# Fitting a nanobody to a MoaD/ThiS protein

The target is a MoaD/ThiS family protein from Aminivibrio, or possibly one domain of it. This family is known for small, ubiquitin-like sulfur carriers.

Target sequence: MQYTVRFFGVLAMNLGVTSGEAVVLELPENPVYGDVLDGIRERFAGHIPPSMWDEEAGCLHRGILAFGADGKFLARNRDLPLPGGGEVRFHLPLSGG

Starting nanobody: QVQLQESGGGLVQPGGSLRLSCAASGSISRFLFMGWYRQAPGKQRELVAAINNVDSTDYADSVKGRFTISRDNAKNTVYLQMNSLKPEDTAVYYCTALDEETDVYYWGQGTQVTVSS

The two are predicted to dock like this:
């Protein structure tokens, strides 16, 4: 099935996409959050900085916030059901100065 | 432009509690989320807790069950109640907020939390 993710700020820059650009993933039927994470890794293979990924957890780095268009945060748990609103959004807050 | 001011840090013994406050200079209802990050010496800044505009919350695994984030829109303030503190919680704690319309992140200057005997 198709599923949308969006990356903002420095995350988008590191992945070579425009901030807020829709990135469409092809996921298995009845996907969970882990399938989204795997889909991101496949879509951007070779472009994901090691600092963005937590290999032990199989998730994005613990400084990255993930939440759905319905406003629900996604904890770093691969088994979570997907949020409402048909997409997940990713932010990495950086100090501006 | 919004300013964030943290308070409530200090020195506490293991097992103790602290409550951090983050006061915003304007309405916090404009933020998609507010949250707390921490940074210990020599480590990367990490998420501690976040709360969004519909009161959905997120916590680092290392603090889940011990820390509670909450907000008070009338006071334009976000709180972090920290219970059962451990030496590994020692860090500078930073408040952050994301303006939904501009995608601008605001940061406070940080407040030191030290957990030591």
């Amino acid at each position: 099935m198709q599923y949308t993710v969006r990356f903002f700020g420095v995350l988008a820059m590191n992945l070579g996409v425009t901030s807020g650009e829709a990135v469409v993933l092809e996921l298995p039927e009845n996907p969970v959050y882990g399938d989204v994470l795997d889909g991101i890794r496949e879509r951007f293979a070779g472009h994901i900085p090691p600092s963005m990924w937590d290999e032990e957890a199989g998730c994005l780095h613990r400084g990255i916030l993930a939440f759905g268009a319905d406003g629900k945060f996604l904890a770093r748990n691969r088994d979570l059901p997907l949020p409402g609103g048909g997409e997940v959004r990713f932010h990495l807050p950086l100090s501006g100065g | 432009q919004v300013q964030l001011q943290e308070s409530g840090g200090g020195l506490v013994q293991p097992g103790g509690s602290l409550r951090l406050s983050c006061a915003a200079s304007g309405s916090i209802s404009r933020f998609l989320f507010m949250g707390w990050y921490r940074q210990a010496p020599g480590k990367q800044r990490e998420l501690v807790a976040a709360i969004n505009n519909v009161d959905s919350t997120d916590y680092a695994d290392s603090v889940k069950g011990r820390f509670t984030i909450s907000r008070d829109n009338a006071k334009n303030t976000v709180y972090l109640q920290m219970n059962s503190l451990k030496p590994e919680d020692t860090a500078v704690y930073y408040c952050t907020a994301l303006d939904e319309e501009t995608d601008v992140y605001y940061w406070g200057q940080g407040t030191q939390v030290t957990v030591s005997s």

The site combines the target's strand residues Phe8, Leu65, Phe67 and His91 with loop residues at Gly9, Asp70 to Phe73, and Leu92 to Ser95. Numbering runs sequentially along each chain, with no antibody numbering scheme, and all mutations are in the nanobody.

Every structure here is computed, and each mutation's effect is inferred from how a model rates the interface, without any measurement. Each mutant is built on the running best and compared with it.

## CDR2 and its neighboring loops

What does S56V do in CDR2? It is predicted to diminish binding, so the starting design stays. The nanobody's Ser56 hydrogen-bonds to the backbone of the target's Phe73, whereas the valine mutant cannot be placed reliably on the target. Valine is branched and has no hydroxyl, so either crowding or a lost bond could be responsible.

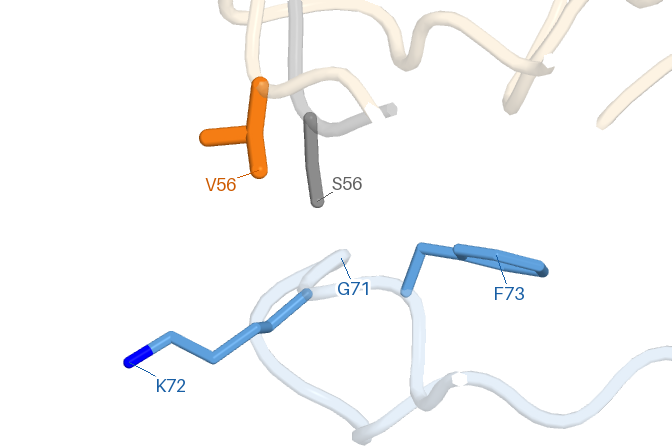
S56V beside the target's Gly71, Lys72 and Phe73, with the old side chain gray, the new one orange and the target's residues blue. These views use one predicted model apiece and draw its polar contacts as dashes; the text follows the consensus of the predictions, so the two can differ.

How does N52T+D58I+L98H fare? Predicted affinity rises, and this becomes the running best. In CDR2, Thr52 keeps asparagine's hydrogen bond to the target's Gly71 backbone and its contact with Phe73, and now nestles against Gly71 too. Ile58 meets the target's Phe73 as aspartate did, plausibly a better match for an aromatic ring. In CDR3, His98 takes over leucine's contact with the target's His91.

Elsewhere, the nanobody's Asp103 gains a hydrogen bond to the target's Ser19, and some packing rearranges. No single mutation can claim the gain.

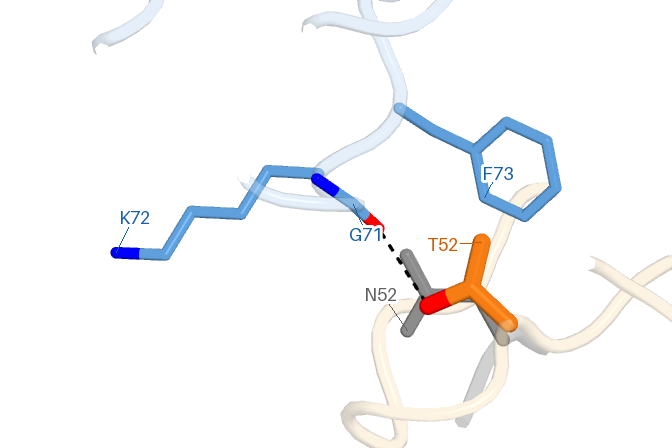
N52T with the target's Gly71, Lys72 and Phe73.

What about L32Y+H98L+V104A? Predicted binding is about level, and the running best stands. In CDR1, Tyr32 keeps leucine's contact with the target's Phe67 and adds a hydrogen bond to Arg89. The restored Leu98 touches the target's Phe67 as well as His91, while position 104 has no lasting contact in either form. The nanobody's Asp103 trades its bond to Ser19 for contact with the target's Phe8. Gains and losses may simply cancel.

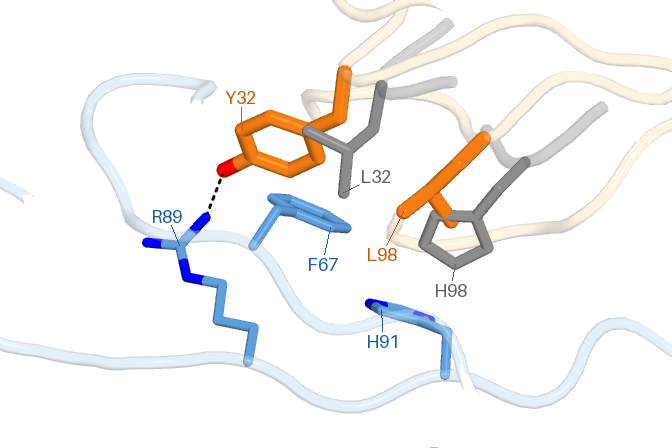
L32Y and H98L with the target's Phe67, Arg89 and His91.

Where does S56M+T57L+D103Y land? It scores far below the running best, with no dependable binding pose. It replaces the nanobody's Ser56, which rests against the target's Lys72 and bonds to the Phe73 backbone, along with Thr57, which only grazes Phe73, and Asp103, which bonds to Ser19. Small polar side chains all give way to bulkier ones, and their effects cannot be separated.

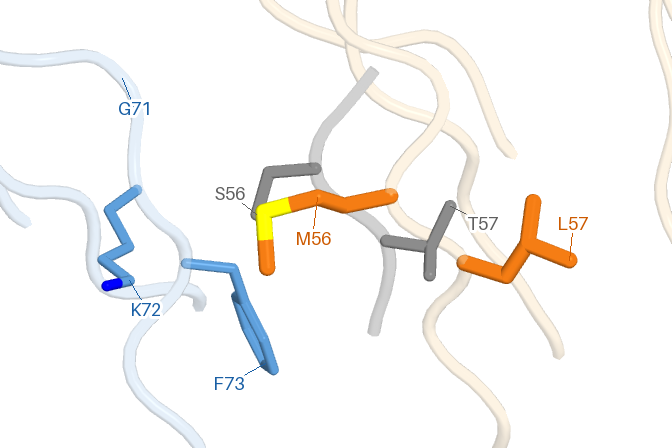
S56M and T57L near the target's Gly71, Lys72 and Phe73.

## Beside the target's Pro93 and Phe73

How does Y105V affect CDR3? The mutant is predicted to bind more weakly. The nanobody's Tyr105 lies against the target's His91 and Pro93 and hydrogen-bonds to His91. With valine, the model settles on no clear arrangement. A short, nonpolar side chain presumably lacks the reach and the polar tip that tyrosine uses here.

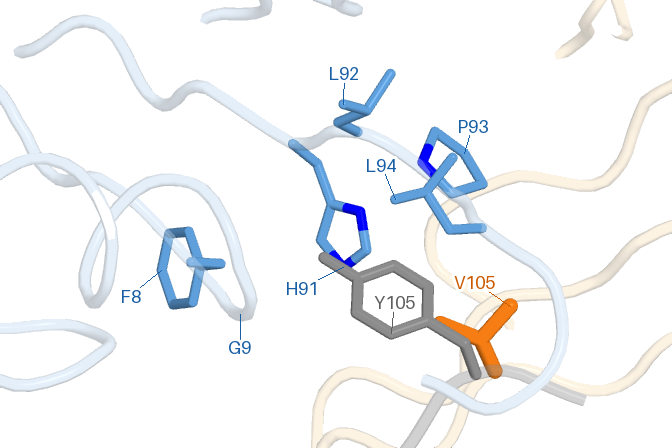
Y105V among the target's Phe8, Gly9 and His91 to Leu94.

What happens with S56E? Predicted affinity falls sharply, and the pose becomes uncertain. Glutamate might seem a natural partner for the target's Lys72, which the serine touches. But serine also bonds to the Phe73 backbone, and a long, charged side chain probably cannot fit so close to the target's main chain.

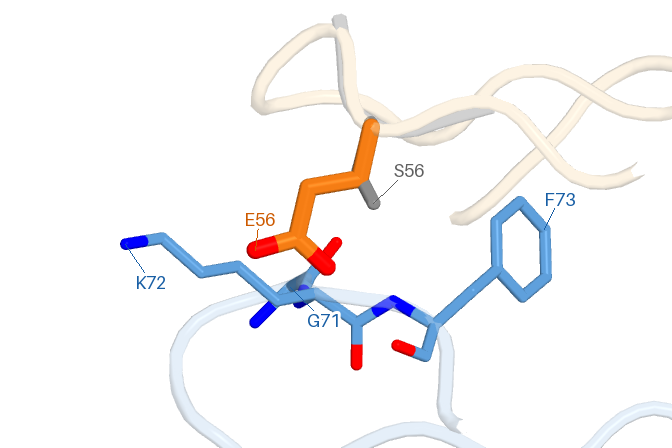
S56E, laid onto the earlier design's pose, beside the target's Gly71, Lys72 and Phe73.

And the opposite charge, S56R? It too is predicted to diminish binding greatly, leaving no trustworthy pose in place of serine's contacts with the target's Lys72 and Phe73. Since both charges fare badly, and so does neutral valine, the likelier requirement is serine's small size and hydroxyl.

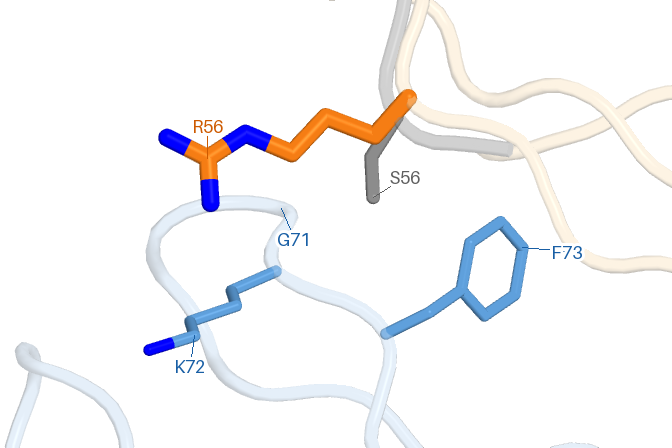
S56R beside the target's Gly71, Lys72 and Phe73.

## The middle of CDR3

What comes of E100G? It is predicted to boost binding and is carried forward as the running best. Neither glutamate nor glycine makes a persistent contact with the target, and the only other shift is that the nanobody's Leu32 leaves the target's Phe67. The contacts do not explain the gain. Removing a charge or letting the loop bend more freely might help, but both are guesses.

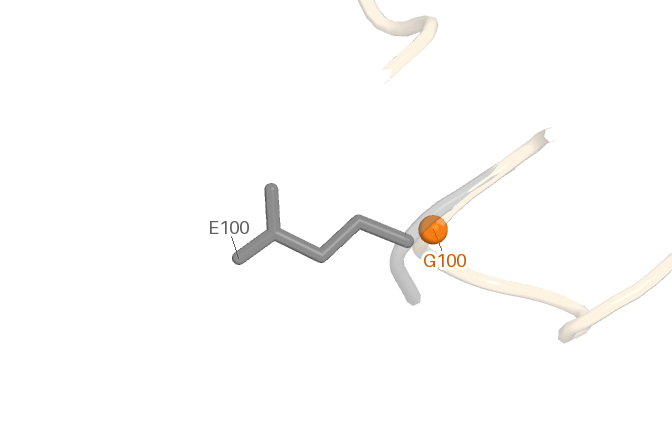
E100G, with no target residue close enough to be drawn.

How does D103F compare? It scores below the running best. The nanobody's Asp103 hydrogen-bonds to the target's Ser19, while phenylalanine leans on the target's Phe8 instead. The nanobody's Thr96 also loses touch with the target's Pro93. Pairing aromatic rings is often favorable, but here it apparently fails to repay what is lost.

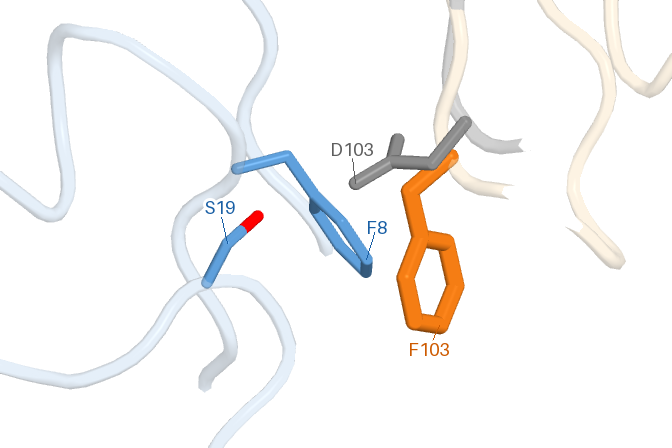
D103F with the target's Phe8 and Ser19.

## Across the Leu65, Phe73 and Pro93 surface

What does A50W do at the base of CDR2? The mutant is predicted to bind much more weakly. Ala50 sits against the target's Leu65 and Phe73, and tryptophan touches both and reaches Pro93. Around it, however, the nanobody's Phe33 loses Pro93, Leu47 loses Leu65, and Tyr37 loses its hydrogen bond to the target's Gly63 backbone.

The framework's Arg45 and Trp107 pick up the target's Ser95 and Gly96, respectively. The large ring seems to displace its neighbors from a surface they already cover well.

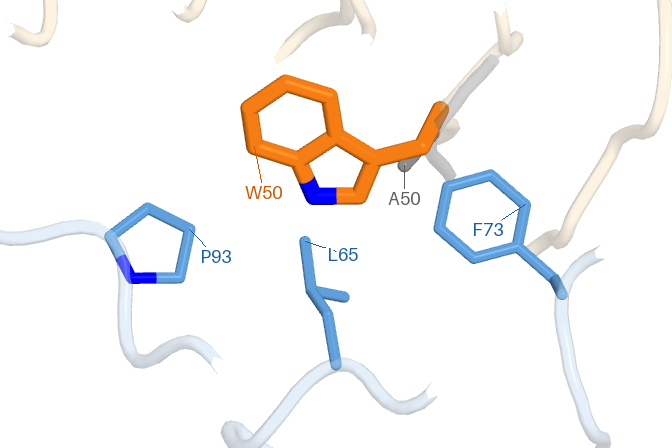
A50W with the target's Leu65, Phe73 and Pro93.

What is the effect of V54L+S56D+Y105L? Predicted affinity falls steeply, and no convincing complex emerges. Before the change, the nanobody's Val54 touches the target's Gly71, Ser56 holds Lys72 and the Phe73 backbone, and Tyr105 bonds to His91 while resting on Pro93. The result fits the earlier losses at positions 56 and 105, though it says little about Leu54 alone.

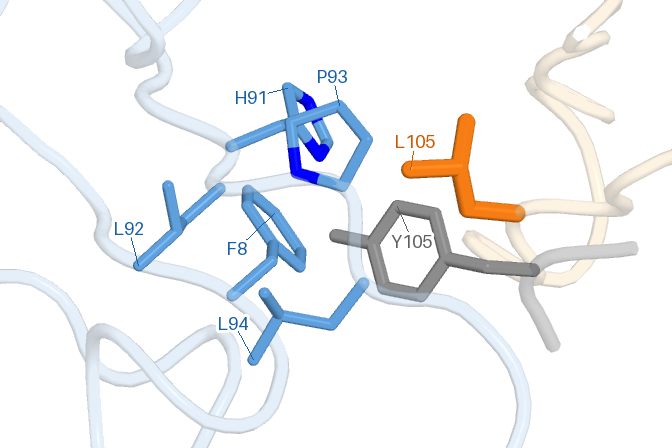
Y105L with the target's Phe8 and His91 to Leu94.

How does Y105H turn out? It is predicted to diminish binding. Histidine keeps tyrosine's contact with the target's Pro93 but makes no hydrogen bond to His91. The nanobody's Leu32 regains the target's Phe67, while Thr96 loses Pro93. Histidine is polar and ring-shaped, but perhaps too short to reach a bonding partner.

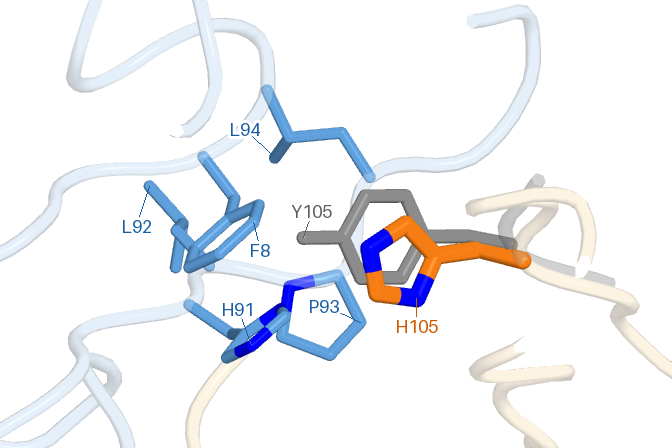
Y105H with the target's Phe8 and His91 to Leu94.

And F33H+I58L+Y106H? This mutant scores below the running best. In CDR1, Phe33 spans the target's Leu65, Phe67, His91 and Pro93, while histidine keeps Leu65 and Phe67 and otherwise reaches only Phe73. Leu58 retains isoleucine's contact with the target's Phe73 and adds Ala75. Position 106 makes no regular contact either way.

The nanobody also loses Tyr37's backbone bond and the packing of Ala50 and Thr96 against the target's Leu65 and Pro93, respectively. A more polar ring on this greasy surface is a plausible cause, but it is not tested alone.

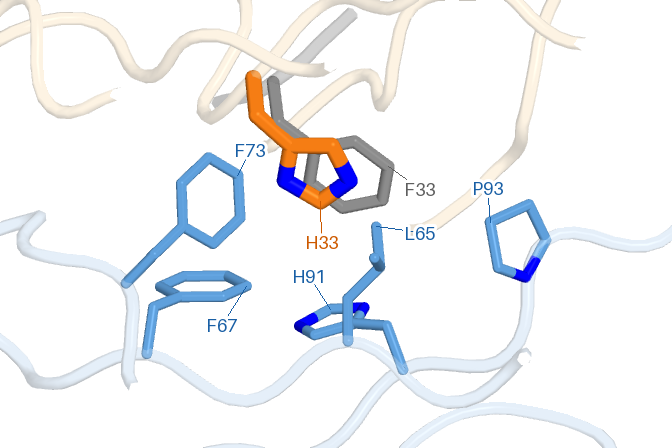
F33H with the target's Leu65, Phe67, Phe73, His91 and Pro93.

## Around the target's His91 and Phe67

What does Y105K bring? It is predicted to bind more tightly and becomes the running best. Lysine still lies against the target's Pro93, but hydrogen-bonds to Ser95 where tyrosine bonded to His91. Together with the valine and histidine results, this suggests the position rewards a long side chain whose polar end can find a partner.

The surroundings adjust too. The nanobody's Leu32 gains the target's Phe67 and His91, and Phe33 swaps His91 for Phe73. Tyr37's bond to the target's Gly63 and Leu47's contact with Leu65 disappear.

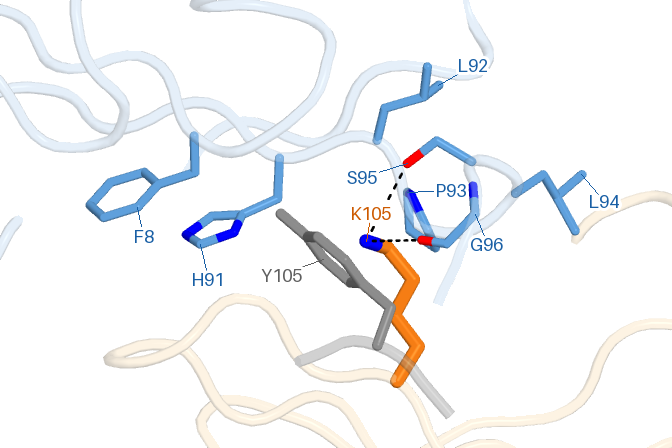
Y105K with the target's Phe8 and His91 to Gly96.

What follows from L32S in CDR1? Predicted affinity falls. Leucine covers the target's Phe67 and His91, whereas serine touches only Phe67. The nanobody's His98 also loses its hydrogen bond to the target's His91, Thr52 loses Phe67, and Ile58 loses Leu65. Hydrophobic bulk here probably helps seat the neighboring residues.

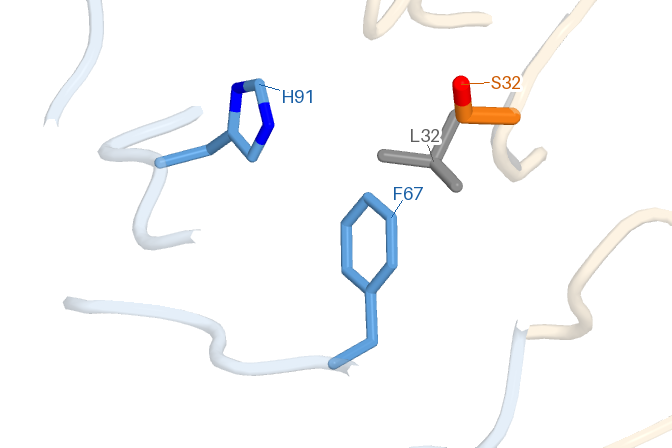
L32S with the target's Phe67 and His91.

How does T52W fare in CDR2? It scores far below the running best, and its placement on the target is unresolved. The nanobody's Thr52 tucks among the target's Phe67, Gly71 and Phe73 and bonds to the Gly71 backbone. Asparagine also makes that bond, so the spot appears to suit a compact polar residue and to have no room for tryptophan.

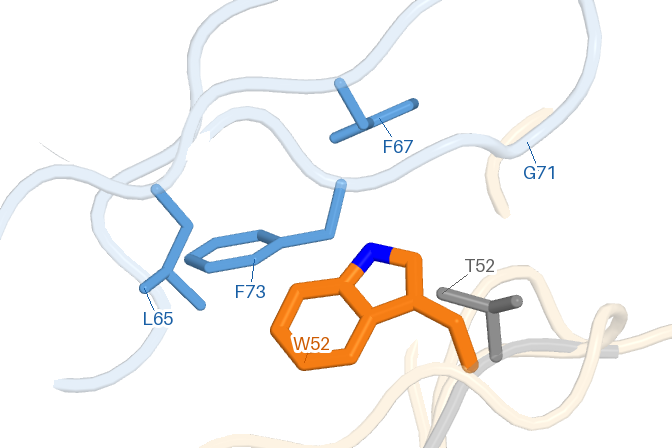
T52W with the target's Leu65, Phe67, Gly71 and Phe73.

## What this target wants

The best design overall carries N52T+D58I+L98H+E100G+Y105K. It is predicted to bind far more tightly than the starting nanobody, with a confidently modelled interface.

Final nanobody: QVQLQESGGGLVQPGGSLRLSCAASGSISRFLFMGWYRQAPGKQRELVAAITNVDSTIYADSVKGRFTISRDNAKNTVYLQMNSLKPEDTAVYYCTAHDGETDVKYWGQGTQVTVSS

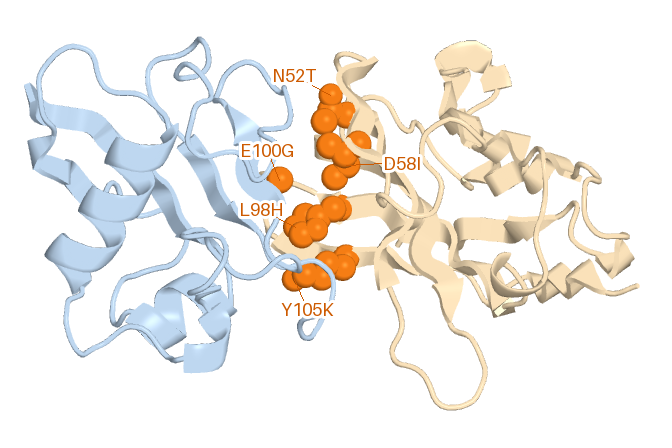
The final complex, with the target pale blue, the nanobody pale orange and side chains that differ from the start as orange spheres.

The predictions favor hydrophobic cover for the target's Leu65, Phe67, Phe73 and Pro93, supplied by the nanobody's Leu32, Phe33 and Ile58 with a small Ala50 among them. The evidence is most direct for positions 32 and 50, since 33 and 58 change only in combinations. The framework's Tyr37, Arg45 and Trp107 extend the interface to the target's Leu94.

Along the target's Gly71 to Phe73 loop, they favor compact hydrogen-bonding side chains at nanobody positions 52 and 56. Serine at 56 outscores every replacement tried.

In CDR3, the favored design has glycine at 100 and a long, polar-tipped lysine at 105 that crosses the target's Pro93 to reach Ser95. Its His98 and Asp103 both hydrogen-bond to the target's His91, although a combination with leucine at 98 scores about level.

The changes to avoid, by these predictions, are large rings at nanobody positions 50, 52 and 103, added bulk or charge at 56, and shorter side chains at 32 and 105.